# Lecture Notes: Building a Nanobody Interface on a Helix-Turn-Helix Domain

The target was a helix-turn-helix (HTH) domain protein from Pseudohongiella, and the binder was a nanobody, a single antibody domain that makes contact mainly through three loops, CDR1 to CDR3. Both chains are numbered sequentially from the first residue shown.

Target sequence: MDRTRTLSTNIEFARALARSHHDMAENIHERVCQMITAMAGHEVHGLRNSELADALNVSRPTITRDLASLQRIGIVEQIPGMQGRWRLGPKIIQISRAHAEGMARVKSAVAEIEQRFSRNPL

Starting binder sequence: QVQLVESGGGLVQAGGSLRLSCAASGRTDSINWIGWFRQAPGKEREIVGAINWKLGLTYYADSVRGRVTISRDYAQNTVYLQMNSLKPEDTAVYYCAASTRRGSGSRRDIERYDYWGQGTQVTVSS

The site posed a mixed chemical problem. Its helices presented acidic residues (Glu30, Glu51, Asp54) close to small or greasy ones (Ala38, Ala55, Leu56) and the polar Gln34. Nearby loops added His42, Leu47 and Asn57. A binder therefore had to satisfy charge and bury nonpolar surface within a small area.

In the starting design, binder Lys54 and Arg102 formed salt bridges with target Glu51 and Asp54. Binder Leu55 and Leu57 covered the nonpolar patch, while Trp33 and the backbone of Gly105 hydrogen-bonded to target Asn57. All structures and binding outcomes here were computed from models of the two proteins together; none was measured.

1. The first candidate carried one substitution, Gly105 to Ser, in CDR3. Glycine has no side chain, and here its backbone hydrogen-bonded to target Asn57. Predicted binding was much weaker, so the baseline stayed as it was. The model gave no trustworthy placement for Ser105. The likely reason is that even a small side chain was unwelcome at this close backbone contact.

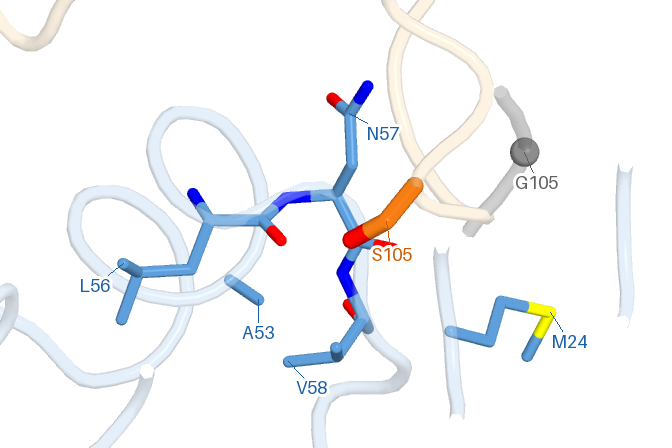
Close-up of Gly105 to Ser laid onto the earlier design's pose, with the old side chain gray, the new one orange and target residues, including Asn57 and Val58, blue. Each close-up shows one of several predicted models, with close polar atoms joined by dashes; the description keeps to bonds found in a majority of the models.

2. The next candidate combined two CDR3 substitutions, Gly103 to Asp and Arg107 to Lys. Gly103 had lightly touched target Asp54, Asn57 and Val58; Arg107 had brushed Asp23 and Asn57. The model ranked the pair far lower, and the baseline was kept. Neither new residue was placed with confidence. Asp103 would have put a negative charge near the target's Asp54, a plausible source of repulsion, but the pair was not separated.

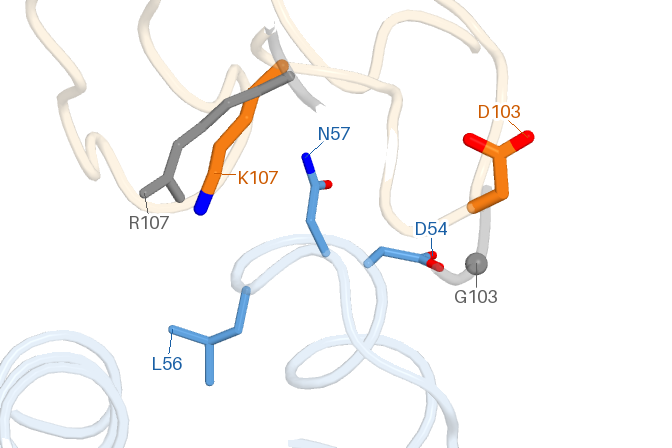
Close-up of Gly103 to Asp and Arg107 to Lys laid onto the earlier design's pose, with target Asp54, Leu56 and Asn57.

3. Three substitutions came together here: Lys54 to Leu and Leu57 to Phe in CDR2, and Gly103 to Asp in CDR3. Lys54 had paired with target Glu51, Leu57 had packed against Gln34, Ala38, Ala55 and Leu56, and Gly103 had made only light contact. This candidate was expected to be a far weaker binder, leaving the baseline unchanged. No reliable new contacts emerged. Leu54 could not replace the lost salt bridge, which may have contributed, though the three effects cannot be told apart.

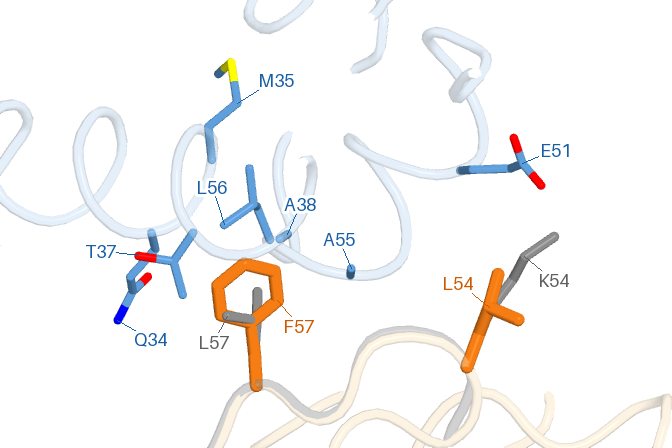
Close-up of Lys54 to Leu and Leu57 to Phe laid onto the earlier design's pose, with target residues including Gln34, Ala38, Glu51 and Ala55.

4. This candidate joined Asn32 to Lys in CDR1, Leu57 to Tyr in CDR2 and Arg102 to Lys in CDR3. Asn32 had lightly touched Asp54, Ala55 and Asn57 on the target; Leu57 had covered the nonpolar patch; Arg102 had formed a salt bridge with Asp54. By the model, the trio was less likely to bind, and the baseline held. The new side chains had no dependable positions. Lys102 kept the positive charge, so charge loss there does not explain the result, and no single substitution can be blamed.

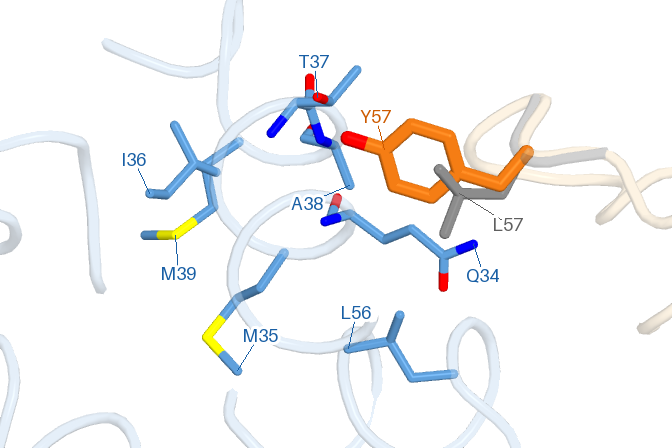
Close-up of Leu57 to Tyr laid onto the earlier design's pose, with target residues including Gln34, Ala38 and Leu56.

5. Lys54 to Phe was paired with a second use of Gly105 to Ser. The old residues had supplied the salt bridge to target Glu51 and the backbone hydrogen bond to target Asn57. Predicted binding was much weaker, and the baseline did not change. Again, the contacts of the new residues could not be trusted. Phenylalanine cannot answer an acidic partner with charge, and Ser105 had already done poorly alone, so either or both may have been responsible.

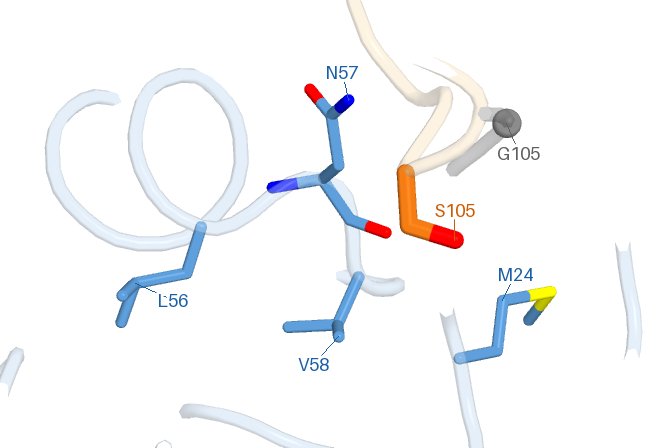
Close-up of Gly105 to Ser laid onto the earlier design's pose, with target Met24, Leu56, Asn57 and Val58.

6. Two CDR2 substitutions were made together: Lys54 to Arg and Leu57 to Thr. Lys54 had held its salt bridge to target Glu51, and Leu57 had packed on Gln34, Ala38, Ala55 and Leu56. This candidate ranked higher and became the new baseline, carrying Arg54 and Thr57 forward. Arg54 kept the salt bridge. Thr57 gave up contact with Ala38, but its side chain hydrogen-bonded to the backbone of target Ala55. The pose shifted: binder Asn32 now hydrogen-bonded to Asp54, Trp33 packed on Ala55, and the backbone of Thr58 hydrogen-bonded to Gln34. The added polar contacts probably helped, but credit cannot be divided between the two substitutions.

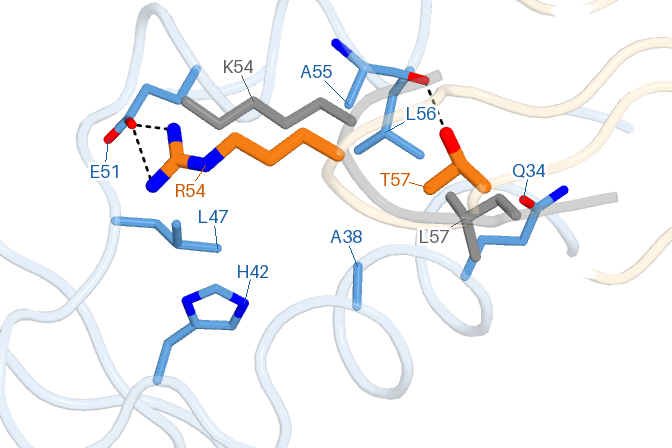
Close-up of Lys54 to Arg and Leu57 to Thr, with target residues including Gln34, Glu51, Ala55 and Leu56.

7. In CDR3, Ser104 was changed to Pro. The serine had made only slight contact with target Asn57. The outcome was essentially level with the baseline, which was retained. Pro104 packed against target Val58 and Ser59, but hydrogen bonds from binder Asn32 and the Gly103 backbone to Asp54 disappeared, as did the packing of Thr57 on Leu56. New nonpolar contact and lost polar contact may roughly have cancelled.

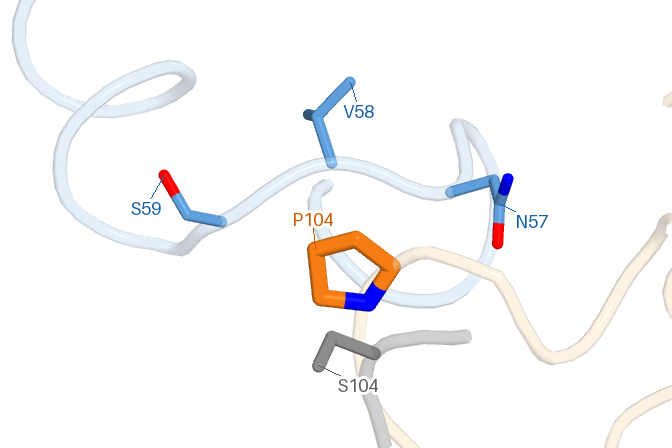
Close-up of Ser104 to Pro, with target Asn57, Val58 and Ser59.

8. Arg102 to Tyr tested the CDR3 residue that formed a salt bridge with target Asp54. The candidate was expected to be a far weaker binder, so Arg102 remained in the baseline. Tyr102 had no confidently modeled contacts. Tyrosine is large and can hydrogen-bond, but it carries no positive charge, so losing the charge pairing with Asp54 is the likeliest reason.

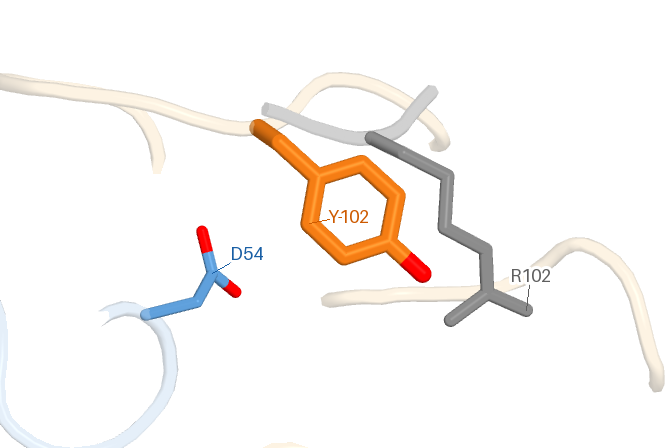
Close-up of Arg102 to Tyr, with target Asp54.

9. Asn52 to His altered a CDR2 residue that packed against target Ala55. By the model, this candidate was more likely to bind, and His52 joined the baseline. The histidine still packed on Ala55 and also hydrogen-bonded to Asp54. Its ring could plausibly serve both the small nonpolar surface and the acidic neighbor, which asparagine had not done in the model.

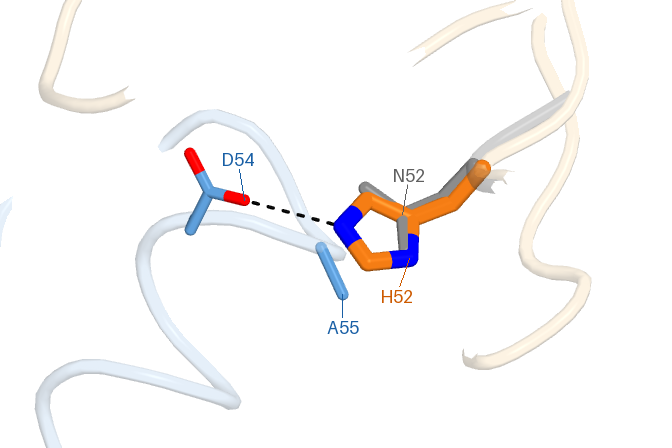
Close-up of Asn52 to His, with target Asp54 and Ala55.

10. Three substitutions were combined: Leu55 to Arg and Thr58 to Ile in CDR2, and Arg108 to Leu in CDR3. Leu55 had packed among target His42, Leu47 and Ala55; the Thr58 backbone had hydrogen-bonded to Gln34; Arg108 had formed a salt bridge with Asp23. The candidate ranked far lower, and the baseline was unchanged. None of the new residues was placed reliably. Putting a charged side chain into Leu55's largely nonpolar pocket is a plausible fault, but the other two changes leave the cause open.

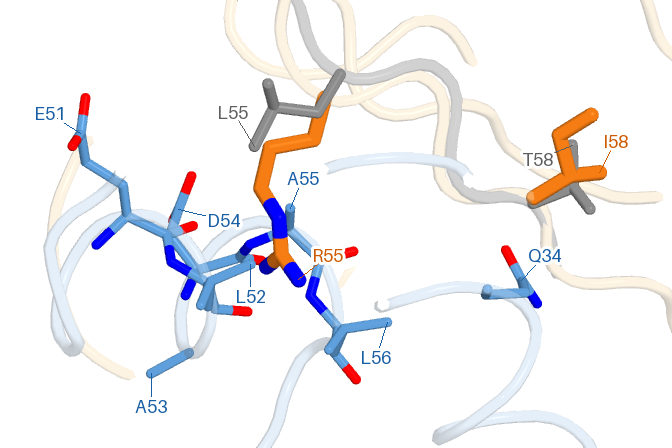
Close-up of Leu55 to Arg and Thr58 to Ile laid onto the earlier design's pose, with target residues including Gln34, Glu51, Asp54 and Ala55.

11. Arg54 to Phe changed only the CDR2 residue that formed the salt bridge with target Glu51. Predicted binding was much weaker, and Arg54 stayed. Phe54 had no dependable contacts. Because this substitution stood alone, it gives clearer evidence that a positive charge was valuable opposite Glu51.

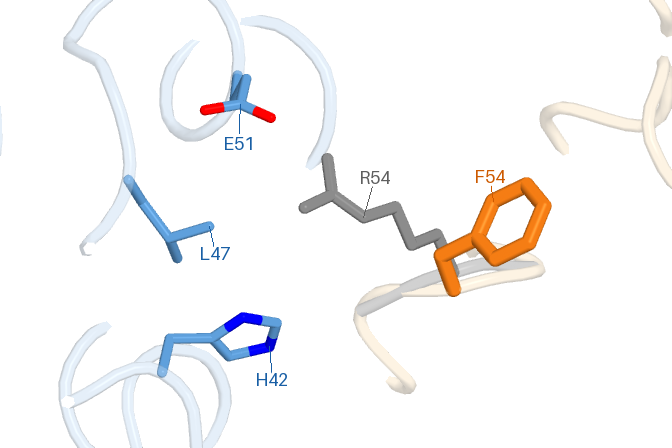
Close-up of Arg54 to Phe laid onto the earlier design's pose, with target His42, Leu47 and Glu51.

12. Arg107 to Leu replaced a CDR3 residue that packed on target Asn57. The model saw no real difference in binding, and the baseline kept its arginine. Leu107 still packed on Asn57, and after a shift in pose neighboring Ser104 packed on Val58. Since an uncharged residue did equally well, the charge at 107 was probably not essential.

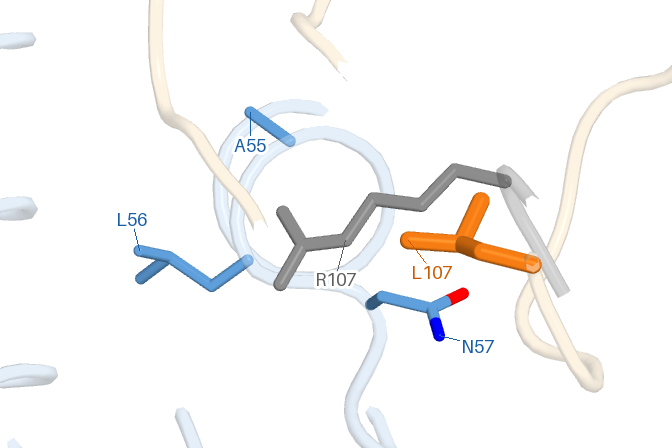
Close-up of Arg107 to Leu, with target Ala55, Leu56 and Asn57.

13. Leu55 to Val was a modest-looking change, shortening the CDR2 side chain that packed on target His42, Leu47 and Ala55. The candidate was nevertheless expected to be a far weaker binder, so Leu55 was kept. The model offered no trustworthy contacts for Val55. The shorter side chain probably filled the pocket less well.

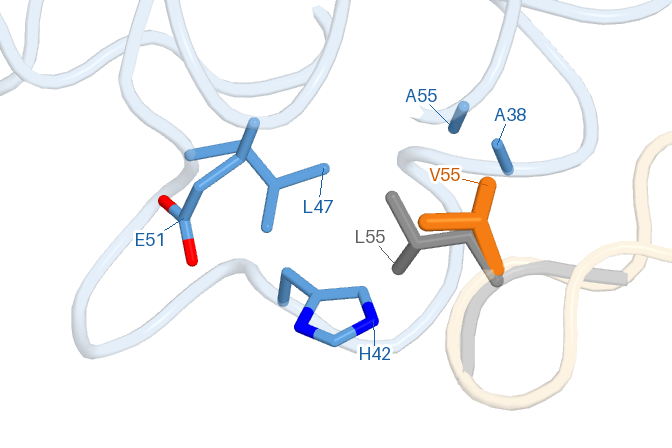
Close-up of Leu55 to Val laid onto the earlier design's pose, with target residues including His42, Leu47 and Ala55.

14. Arg107 was next changed to Tyr, at the same CDR3 position packing on target Asn57. This candidate ranked lower, and the baseline stood. Tyr107 still packed on Asn57, just as arginine and leucine had, so the listed contacts do not explain the drop.

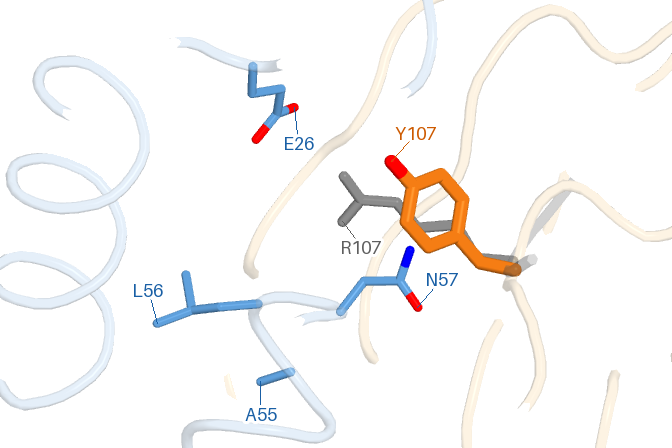
Close-up of Arg107 to Tyr, with target Glu26, Ala55, Leu56 and Asn57.

15. Trp33 to Leu in CDR1 was combined with Leu55 to Ile in CDR2. Trp33 had packed on target Ala55, and Leu55 had sat against His42, Leu47 and Ala55. Predicted binding was much weaker, and neither substitution was adopted. Leu33 made no steady contact. Ile55 packed on Ala38, Glu51 and Ala55 but no longer on His42 or Leu47, and the Gly105 backbone lost its hydrogen bond to Asn57. Lost nonpolar contact at both positions probably contributed, in unknown shares.

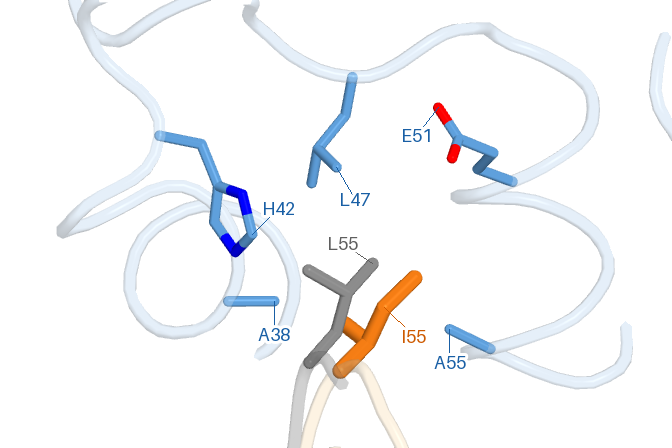
Close-up of Leu55 to Ile, with target Ala38, His42, Leu47, Glu51 and Ala55.

16. This candidate combined Gly56 to Arg in CDR2 with Arg102 to Lys and Arg108 to Asn in CDR3. Gly56 had made no steady contact, Arg102 by now only lightly touched target Asp54, and Arg108 had formed a salt bridge with Asp23. It was expected to be a stronger binder, and all three substitutions entered the baseline. Lys102 kept the light contact with Asp54, while Arg56 and Asn108 made no steady contact. The salt bridge to Asp23 was gone, so the contacts do not explain the gain, nor which substitution produced it.

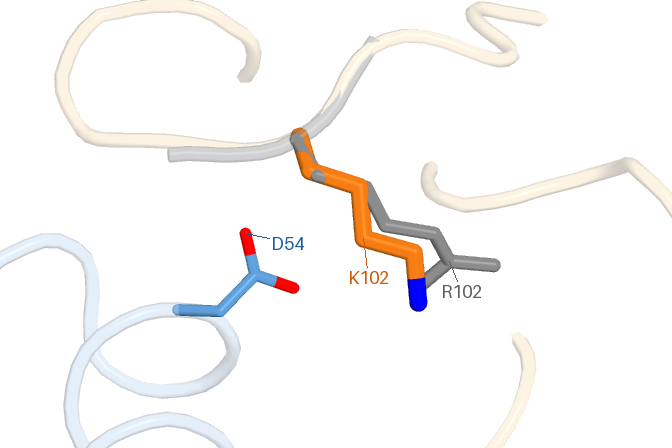
Close-up of Arg102 to Lys, with target Asp54.

That candidate was the best overall. It carried His52, Arg54, Arg56, Thr57, Lys102 and Asn108, and it ranked far higher than the starting design, though the model was only moderately confident in its interface.

Final binder sequence: QVQLVESGGGLVQAGGSLRLSCAASGRTDSINWIGWFRQAPGKEREIVGAIHWRLRTTYYADSVRGRVTISRDYAQNTVYLQMNSLKPEDTAVYYCAASTRKGSGSRNDIERYDYWGQGTQVTVSS

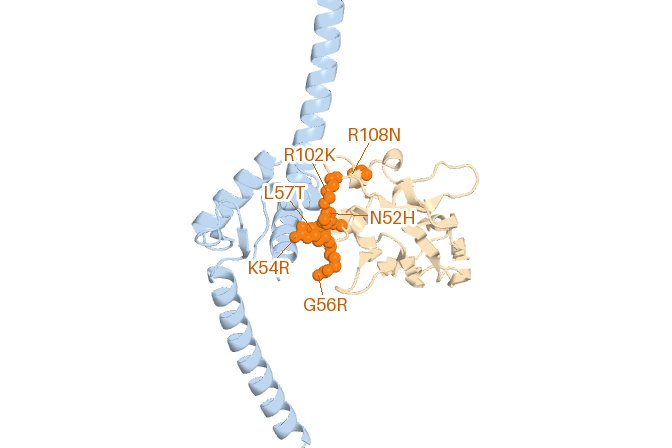
The whole final complex, with the target pale blue, the binder pale orange and the side chains that differ from the start shown as orange spheres.

**What this target wants from a binder**

The predictions favored a positive charge at binder position 54, opposite target Glu51: arginine and lysine both served, while phenylalanine failed even alone. Position 102, near Asp54, also appeared to need positive charge. Tyrosine failed there, while lysine appeared in both a weaker and a stronger combination.

Position 55 favored leucine itself, reaching His42, Leu47 and Ala55. Valine failed alone, and isoleucine and arginine failed in combinations. Histidine suited position 52, where it met both Asp54 and Ala55. Threonine at 57 was a good partner for Arg54, though its own share is unproven; the aromatic replacements there appeared only in weaker combinations.

Glycine was the safest choice at 105, where its backbone met Asn57, and probably at 103, where aspartate appeared only in failing combinations. Trp33 was best kept, although its replacement was never tested alone. Position 107 was more forgiving, accepting arginine or leucine but not favoring tyrosine, and proline was tolerated at 104. The predictions thus advised against removing positive charge opposite the acidic residues, trimming Leu55, or adding a side chain at Gly105.